Client: The target is a uracil-DNA glycosylase from Sphingomonadaceae: MNWASGKDLIDELAGISLANVFNPYRDRCQLHDLPNAPAIRRSNMETIMDAGLAAGADELWVGLELGAKGGRRTGLPLTDEVNLQTCGEYWSSPALARATSGAPVKEETARFVWKAMNGRAGRVFFWNAFPFHTHGPDGIKNRGHTPAEFACMPPILPWLVDALGVERIVALGRPAERALSRMRMPSRYVRHPGRGGGELFLKSI

The starting binder is this nanobody: QVQLVESGGALVQPGGSLRLSCAASGFTVSGKIARWYRQAPGKEREWVAGMFSSGPITSYEDSVKGRFTISRDDARNTVYLQMNSLKPEDTAVYYCNVYDGSHYWGQGTQVTVSS

Predicted structure:
């Protein structure tokens, strides 16, 4: 598989619909999303994908899935609404936009990830083993993706590692490390920065 | 045979300009990821400029932004790096890289900026 643009890649993702999976490039949350939120999130990710692939990266940081307070809202892995400007500056892509109304929402994971990026040598690109937000049947409880759900995904992550020219893959948390191992993609484990892990993450990243 | 060949490297004075070429044979550069890197003696190779997409999406390392321009001529199957306002710190061997499911590299072209 080989994609010619960020748009082509994200269009393929946007075509996927799975039960109890929120696809930020297709689905709209009725509570806080703007009417055109999926289009905004597609544009955000297409922009960062294009910039990243043009520049390449030294490291790829991989979380398990998009977070409800982060990538589900922004369309950007490991990036929440309060870090949209910082992300745009990092990639020289100032047009990243909010897809939601109301006050911007903070995510603990994104806070520590972007703190680690400050002053860091080398170029880092962000991704997830499963590129959507998974939830329970009532929409409340986060869960992990299933092998059947994963099988529905195009093989973006292996392609991305190769196309970016990544030398090092960093797994944020054991579930992400296990997902990468199943894909035969060796990684360096670090403590996931969420749920109180932020300082250990900062010490080991 | 797949091949990338860089050319256009030269000795120039500070403030001068050069245009580097990266001619591809055995595959097409249209719609592919193209990047320029440079390597000064004793230093790690560093990314300079890149382009991706069928549209004109380009990106530049901060120290060259506004001075260097990457472009592509699909009819000639060639990637370019226009370098203006050259500085001594731009002295390096410049390498072209094109990704088409595999990474293809040229052998490099020397740019020297010296008074």
């Amino acid at each position: 598989m080989n994609w010619a643009s960020g748009k082509d890649l994200i269009d393929e993702l946007a075509g996927i619909s799975l039960a109890n999976v929120f696809n930020p490039y297709r689905d709209r949350c009725q509570l806080h999303d703007l009417p055109n939120a999926p289009a905004i999130r597609r544009s955000n990710m297409e922009t960062i994908m294009d910039a990243g692939l043009a520049a390449g990266a030294d490291e790829l940081w991989v979380g398990l899935e998009l977070g409800a307070k982060g990538g589900r809202r922004t369309g950007l892995p490991l990036t929440d609404e309060v870090n949209l400007q910082t992300c745009g500056e990092y990639w020289s892509s100032p047009a990243l936009a909010r897809a939601t109304s109301g006050a911007p929402v903070k995510e603990e994971t994104a806070r520590f990830v972007w703190k680690a990026m400050n002053g860091r040598a080398g170029r880092v690109f962000f991704w997830n083993a499963f590129p959507f937000h998974t939830h329970g049947p009532d929409g409340i409880k986060n869960r992990g993706h299933t092998p059947a759900e994963f099988a529905c995904m195009p093989p973006i992550l292996p392609w991305l590692v190769d196309a970016l020219g990544v030398e090092r893959i960093v797994a944020l948390g054991r579930p992400a490390e296990r997902a990468l191992s199943r894909m035969r993609m060796p990684s360096r484990y670090v403590r996931h920065p969420g749920r109180g892990g932020g300082e250990l993450f900062l010490k080991s990243i | 045979q797949v091949q990338l060949v860089e050319s256009g490297g030269a000795l120039v004075q500070p403030g001068g300009s050069l245009r580097l070429s990266c001619a591809a044979s055995g595959f097409t550069v249209s719609g592919k990821i193209a990047r320029w890197y440079r390597q000064a003696p004793g230093k790690e190779r560093e990314w300079v400029a890149g382009m991706f997409s069928s549209g004109p999406i380009t990106s530049y390392e901060d120290s060259v932004k506004g001075r260097f321009t990457i472009s592509r001529d699909d009819a000639r199957n060639t990637v370019y790096l226009q370098m203006n306002s050259l500085k001594p710190e731009d002295t390096a061997v410049y390498y072209c890289n094109v990704y088409d499911g595999s990474h293809y590299w040229g052998q490099g072209t020397q740019v020297t900026v010296s008074s």

Where do they meet?

Consultant: Every structure and outcome here is a computed prediction, not a measurement. Numbering runs sequentially along each chain, without an antibody scheme.

The nanobody covers helical stretches around target D50 to A55 and D162 to A163, plus A4 and S5 near the N-terminus. In CDR1, I33 rests on target L53, while R35 hydrogen-bonds to the target backbone at L53, A54 and A163. Framework W47 bonds to the backbone of target A54 and lies against A55 and R123. In CDR2, F52 covers target A4, S5, D50, L53 and A54, S53 meets target S5, and I57 meets target D50. In CDR3, Y99 and H103 both hydrogen-bond to target D162.

Client: With that as our template, might a design with G31V and I57T be expected to bind more poorly?

Consultant: No; predicted binding is similar, so the template stays. Binder G31 grazes target A4, whereas V31 finds no lasting partner. T57 sits against target D50 as isoleucine does, and binder K32 picks up contact with A4. The interface seems to gain about as much as it gives up.

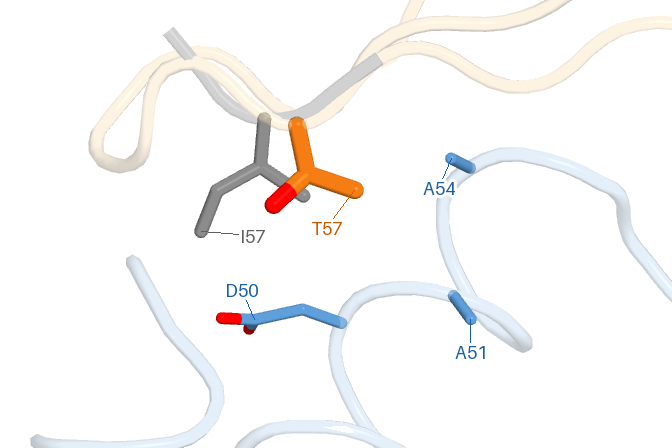
I57T beside target D50, A51 and A54, with the old side chain gray, the new one orange and target residues blue. In every panel, a dashed line is a polar contact in that particular model; only those that persist from model to model count as bonds in the text.

Client: Is the R35L design predicted to be a weaker or stronger partner for the target?

Consultant: Far weaker, by the prediction. Arginine hydrogen-bonds to the backbone of target L53, A54 and A163, bridging the helical stretches. With leucine, no reliable binding arrangement emerges. A shorter, nonpolar side chain cannot donate those bonds, which probably explains the loss.

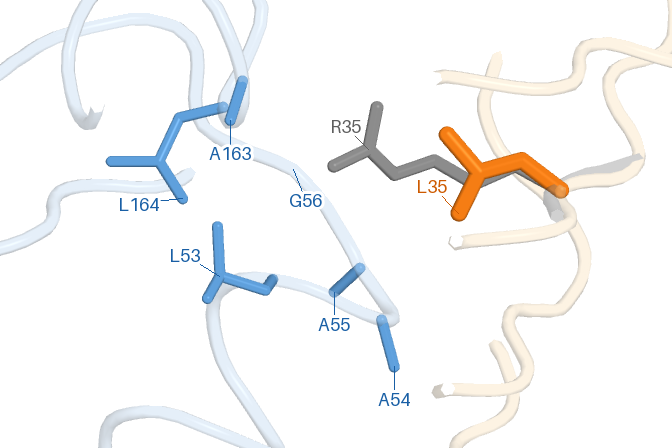
R35L overlaid on the template's pose, with target L53 to G56, A163 and L164.

Client: Is I57V with Y99D expected to enhance or reduce affinity?

Consultant: It is expected to reduce it sharply. In the template, I57 touches target D50, and Y99 lies on target D162 and A163 while bonding to D162. The new design cannot be placed with confidence. Aspartate removes the ring and would put negative charge near D162, a plausible penalty, though its share cannot be separated from that of I57V.

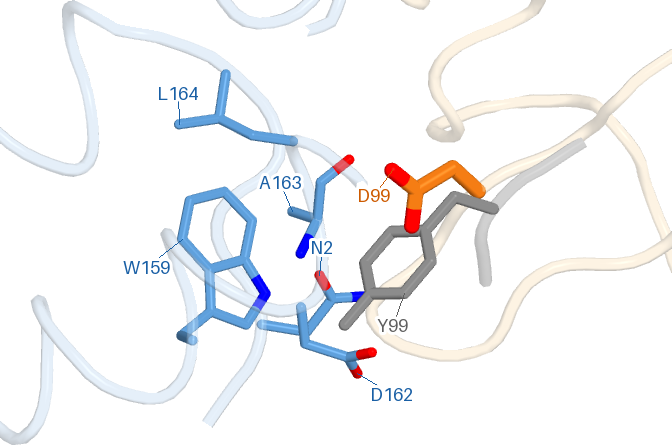
Y99D overlaid on the template's pose, with target N2, W159 and D162 to L164.

Client: Is the Y99F design modelled as a stronger binder?

Consultant: No, as a weaker one, and its position on the target is uncertain. Phenylalanine keeps the ring but lacks the hydroxyl that can bond to target D162. Since nothing else changes, that hydroxyl appears to matter.

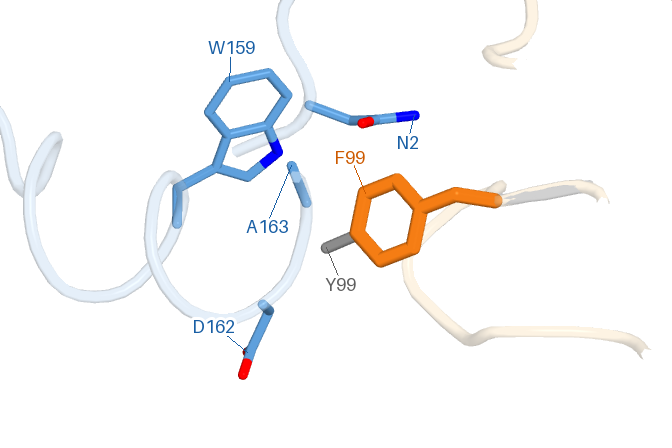
Y99F with target N2, W159, D162 and A163.

Client: Might R35I together with Y99F be expected to bind more poorly?

Consultant: Yes, much poorer binding is expected. The pair removes the groups that bond to the target backbone around L53 and to target D162, and no dependable complex results. It fares worse than Y99F alone, suggesting that isoleucine, like leucine, cannot stand in for arginine.

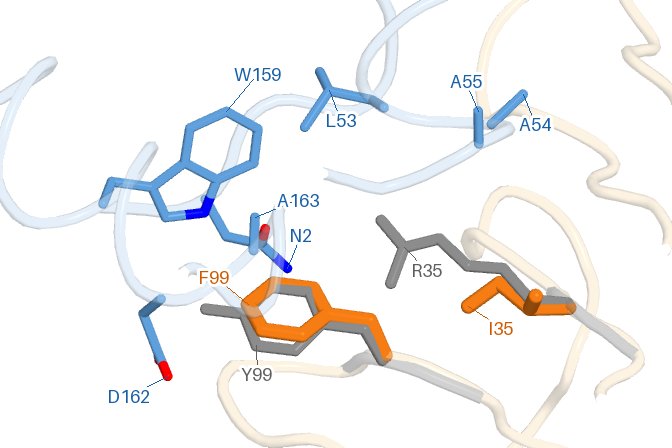
R35I and Y99F overlaid on the template's pose, with target residues including L53, A54, D162 and A163.

Client: Do I33M and Y99S make a weaker or stronger predicted partner?

Consultant: A far weaker one is predicted. The template has I33 on target L53 and Y99 on target D162 and A163, but this design has no settled placement. Serine offers a hydroxyl, yet is probably too short to put it where tyrosine does. The flexible methionine may contribute to the loss too.

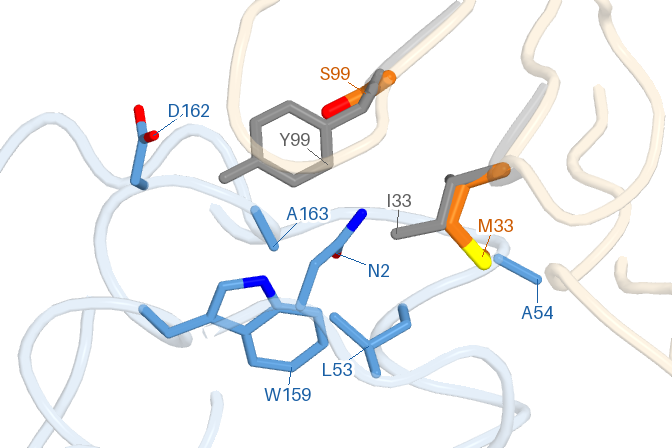
I33M and Y99S overlaid on the template's pose, with target residues including L53, W159, D162 and A163.

Client: Is Y99R expected to be affinity-enhancing or affinity-reducing?

Consultant: Expected to be reducing. Arginine might seem a natural partner for the acidic target D162, but no trustworthy pose supports that pairing. I infer that opposite charge does not replace tyrosine's combination of ring packing and a well-placed hydrogen bond.

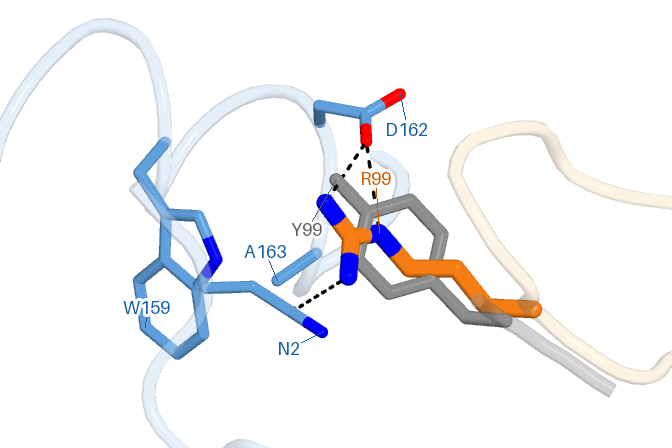
Y99R with target N2, W159, D162 and A163.

Client: Is the design with G31N and I57S predicted to be a stronger binder?

Consultant: Yes, far stronger in the prediction, and it becomes the template. Where I57 only leans on target D50, S57 also hydrogen-bonds to it. Binder N31 just brushes target A4, as glycine does, and F52 loses contact with target A54.

A small hydroxyl side chain suits a carboxylate, so the new bond is a tempting explanation. However, threonine shows no such bond in the earlier design, so geometry may matter, and neither mutation appears alone to take the credit.

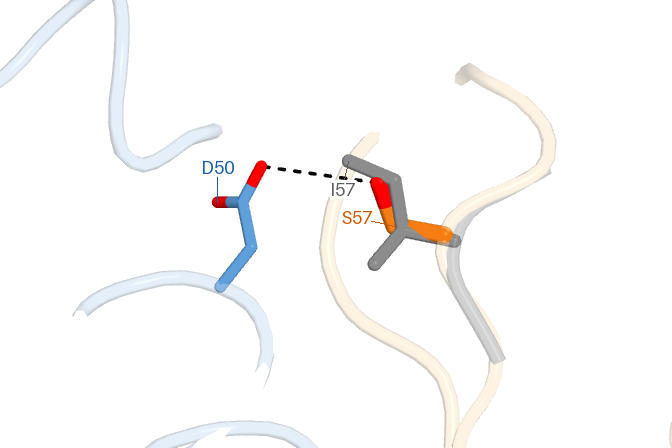
I57S with target D50.

Client: On this template, might F52L be expected to bind more poorly?

Consultant: Yes, poorer binding is expected. F52 spans target A4, S5, D50 and L53; leucine keeps D50 and L53 and adds A54, but lets go of A4 and S5. Binder S53 and S57 also lose their packing on target S5 and D50, respectively. A new backbone bond from binder D100 to target N2 apparently does not make up for the ring's reach.

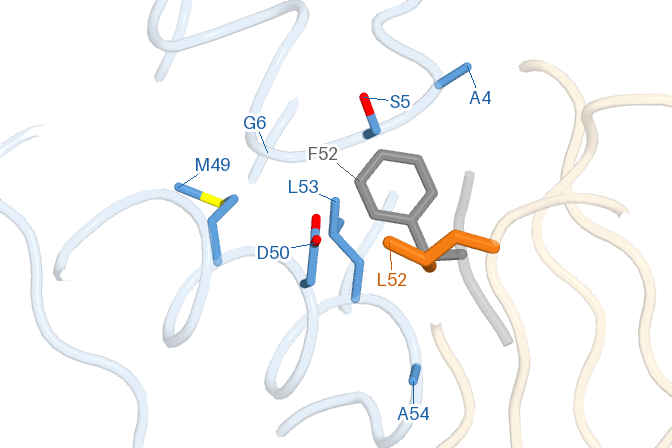
F52L with target A4 to G6, M49, D50, L53 and A54.

Client: Is the H103G design a weaker or stronger partner in the predictions?

Consultant: It is predicted to be much weaker. H103, in CDR3, bonds to the backbone of target D162, while glycine holds no stable contact. Elsewhere, binder S53 trades packing on target S5 for a bond to the A4 backbone. Losing the histidine's bond is the likely cost, and glycine may also loosen the loop.

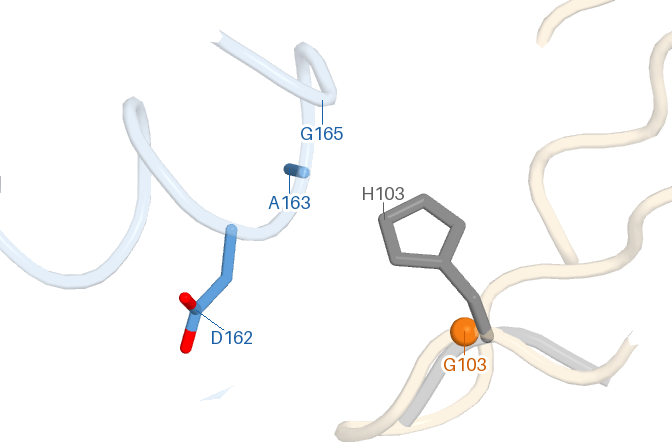
H103G with target D162, A163 and G165.

Client: Is G50D, in the binder's CDR2, expected to enhance or reduce affinity?

Consultant: A large reduction is expected. Binder G50 only skims target A54, and with aspartate there the complex is poorly defined. Glycine may be valuable for the room it leaves, since a charged side chain could crowd this largely nonpolar patch.

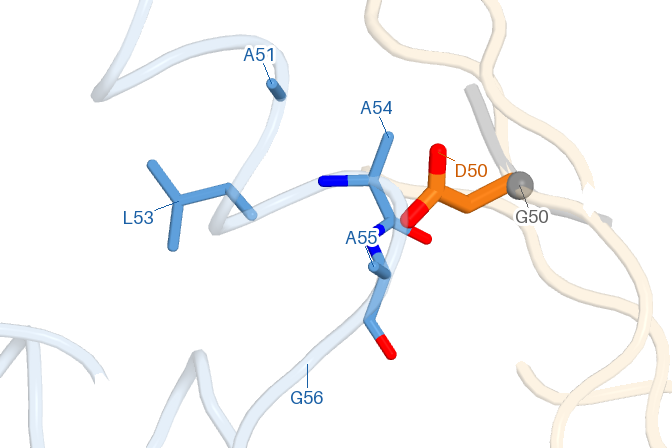
Binder G50D overlaid on the template's pose, with target A51 and L53 to G56.

Client: Is the F52W design computed to be a stronger binder?

Consultant: Yes, it is computed to be stronger, and F52W joins G31N and I57S in the template. Tryptophan keeps phenylalanine's contacts with target A4, S5, D50 and L53 and extends to W3, G6, M49 and W159. It also hydrogen-bonds to the target backbone at W3 and A4. The larger ring and its NH donor seem to suit a site that mixes nonpolar side chains with accessible backbone, even though binder R35 gives up its bond to target A54.

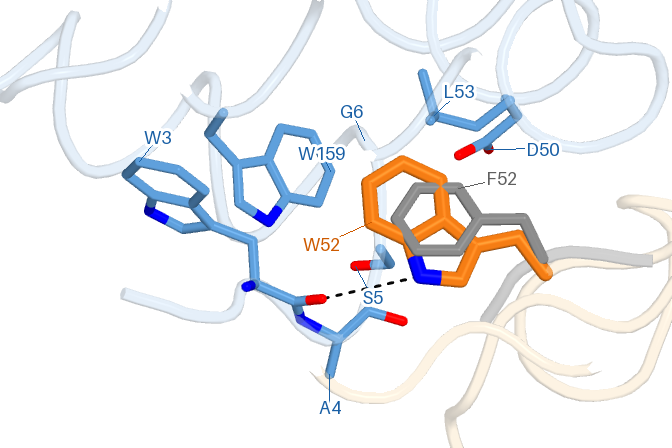
F52W with target W3 to G6, D50, L53 and W159.

Client: Might I33L be expected to bind more poorly?

Consultant: Yes, poorer binding is expected. In the current template, I33 touches target L53 and W159. Leucine keeps L53 but exchanges W159 for A163, and binder N31 slips off target A4. The two side chains are equal in size, so their branching probably makes the difference.

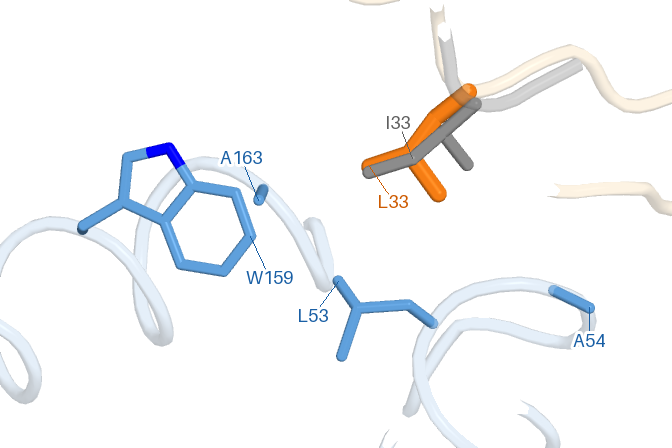
I33L with target L53, A54, W159 and A163.

Client: Would I33V with S53T give a weaker or stronger predicted partner?

Consultant: Far weaker, the prediction says. V33 retains target L53 but loses W159. Binder S53 lightly touches target A4 and S5, and T53 only A4. Losing W159 echoes I33L, but these modest contact changes do not fully explain so large a drop, and either mutation could be responsible.

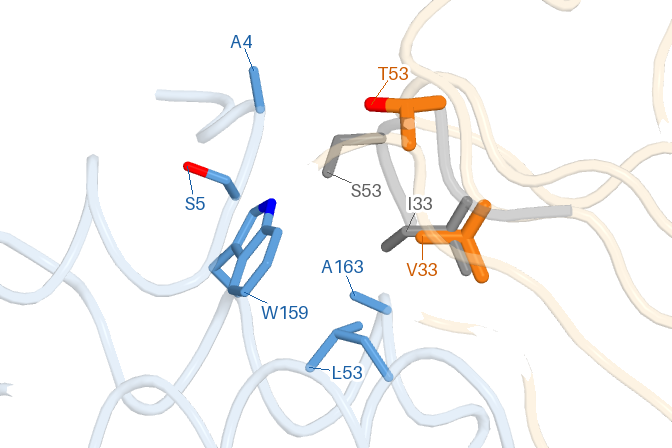
I33V and S53T with target A4, S5, L53, W159 and A163.

Client: Is W52M expected to be affinity-enhancing or affinity-reducing?

Consultant: Expected to be strongly reducing. Methionine touches target S5, D50, L53 and A54, but lacks tryptophan's backbone bonds and its packing on W3, A4, G6, M49 and W159. Binder N31 loses target A4, and I33 loses target W159. Binder R35 and S53 gain bonds to the target backbone at A54 and A4, respectively, apparently too little to compensate. As with leucine, a nonpolar chain seems a poor substitute for a broad ring.

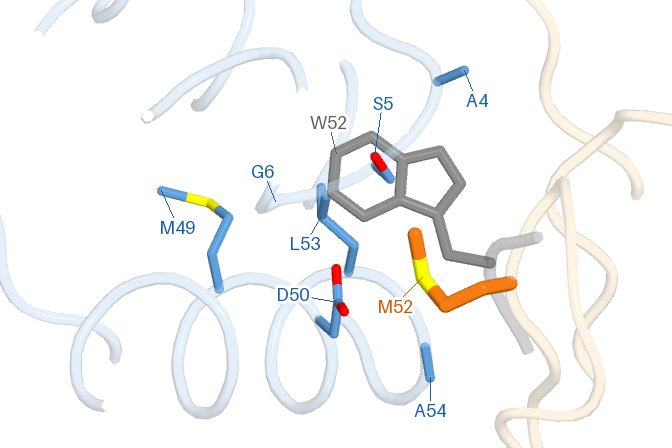
W52M with target A4 to G6, M49, D50, L53 and A54.

Client: Which design comes out best overall?

Consultant: The one carrying G31N, F52W and I57S, which has a confidently modelled interface and is predicted to bind far better than the start: QVQLVESGGALVQPGGSLRLSCAASGFTVSNKIARWYRQAPGKEREWVAGMWSSGPSTSYEDSVKGRFTISRDDARNTVYLQMNSLKPEDTAVYYCNVYDGSHYWGQGTQVTVSS

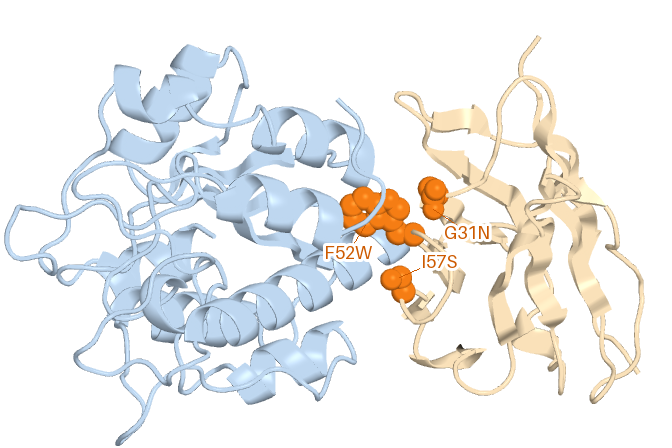
The final complex, with the target pale blue, the binder pale orange and the side chains from G31N, F52W and I57S as orange spheres.

Client: So what does this target want from a binder?

Consultant: The predictions favor hydrogen bonds to its backbone and acidic residues, arranged around closely fitted nonpolar packing. At binder position 52 they favor a large aromatic donor, tryptophan, reaching from the target's N-terminus to L53 and W159, with isoleucine at 33 alongside. They favor keeping R35 for the backbone of target L53 and A163, and Y99 and H103 for target D162. Serine at 57, facing target D50, is favored in company with N31. Framework W47 and K65 bond to target A54 and S92, respectively, though no mutation probes them.

They argue against aliphatic replacements at binder 35 or 52, reshaping I33, putting aspartate in place of G50, and removing the Y99 hydroxyl or the H103 side chain.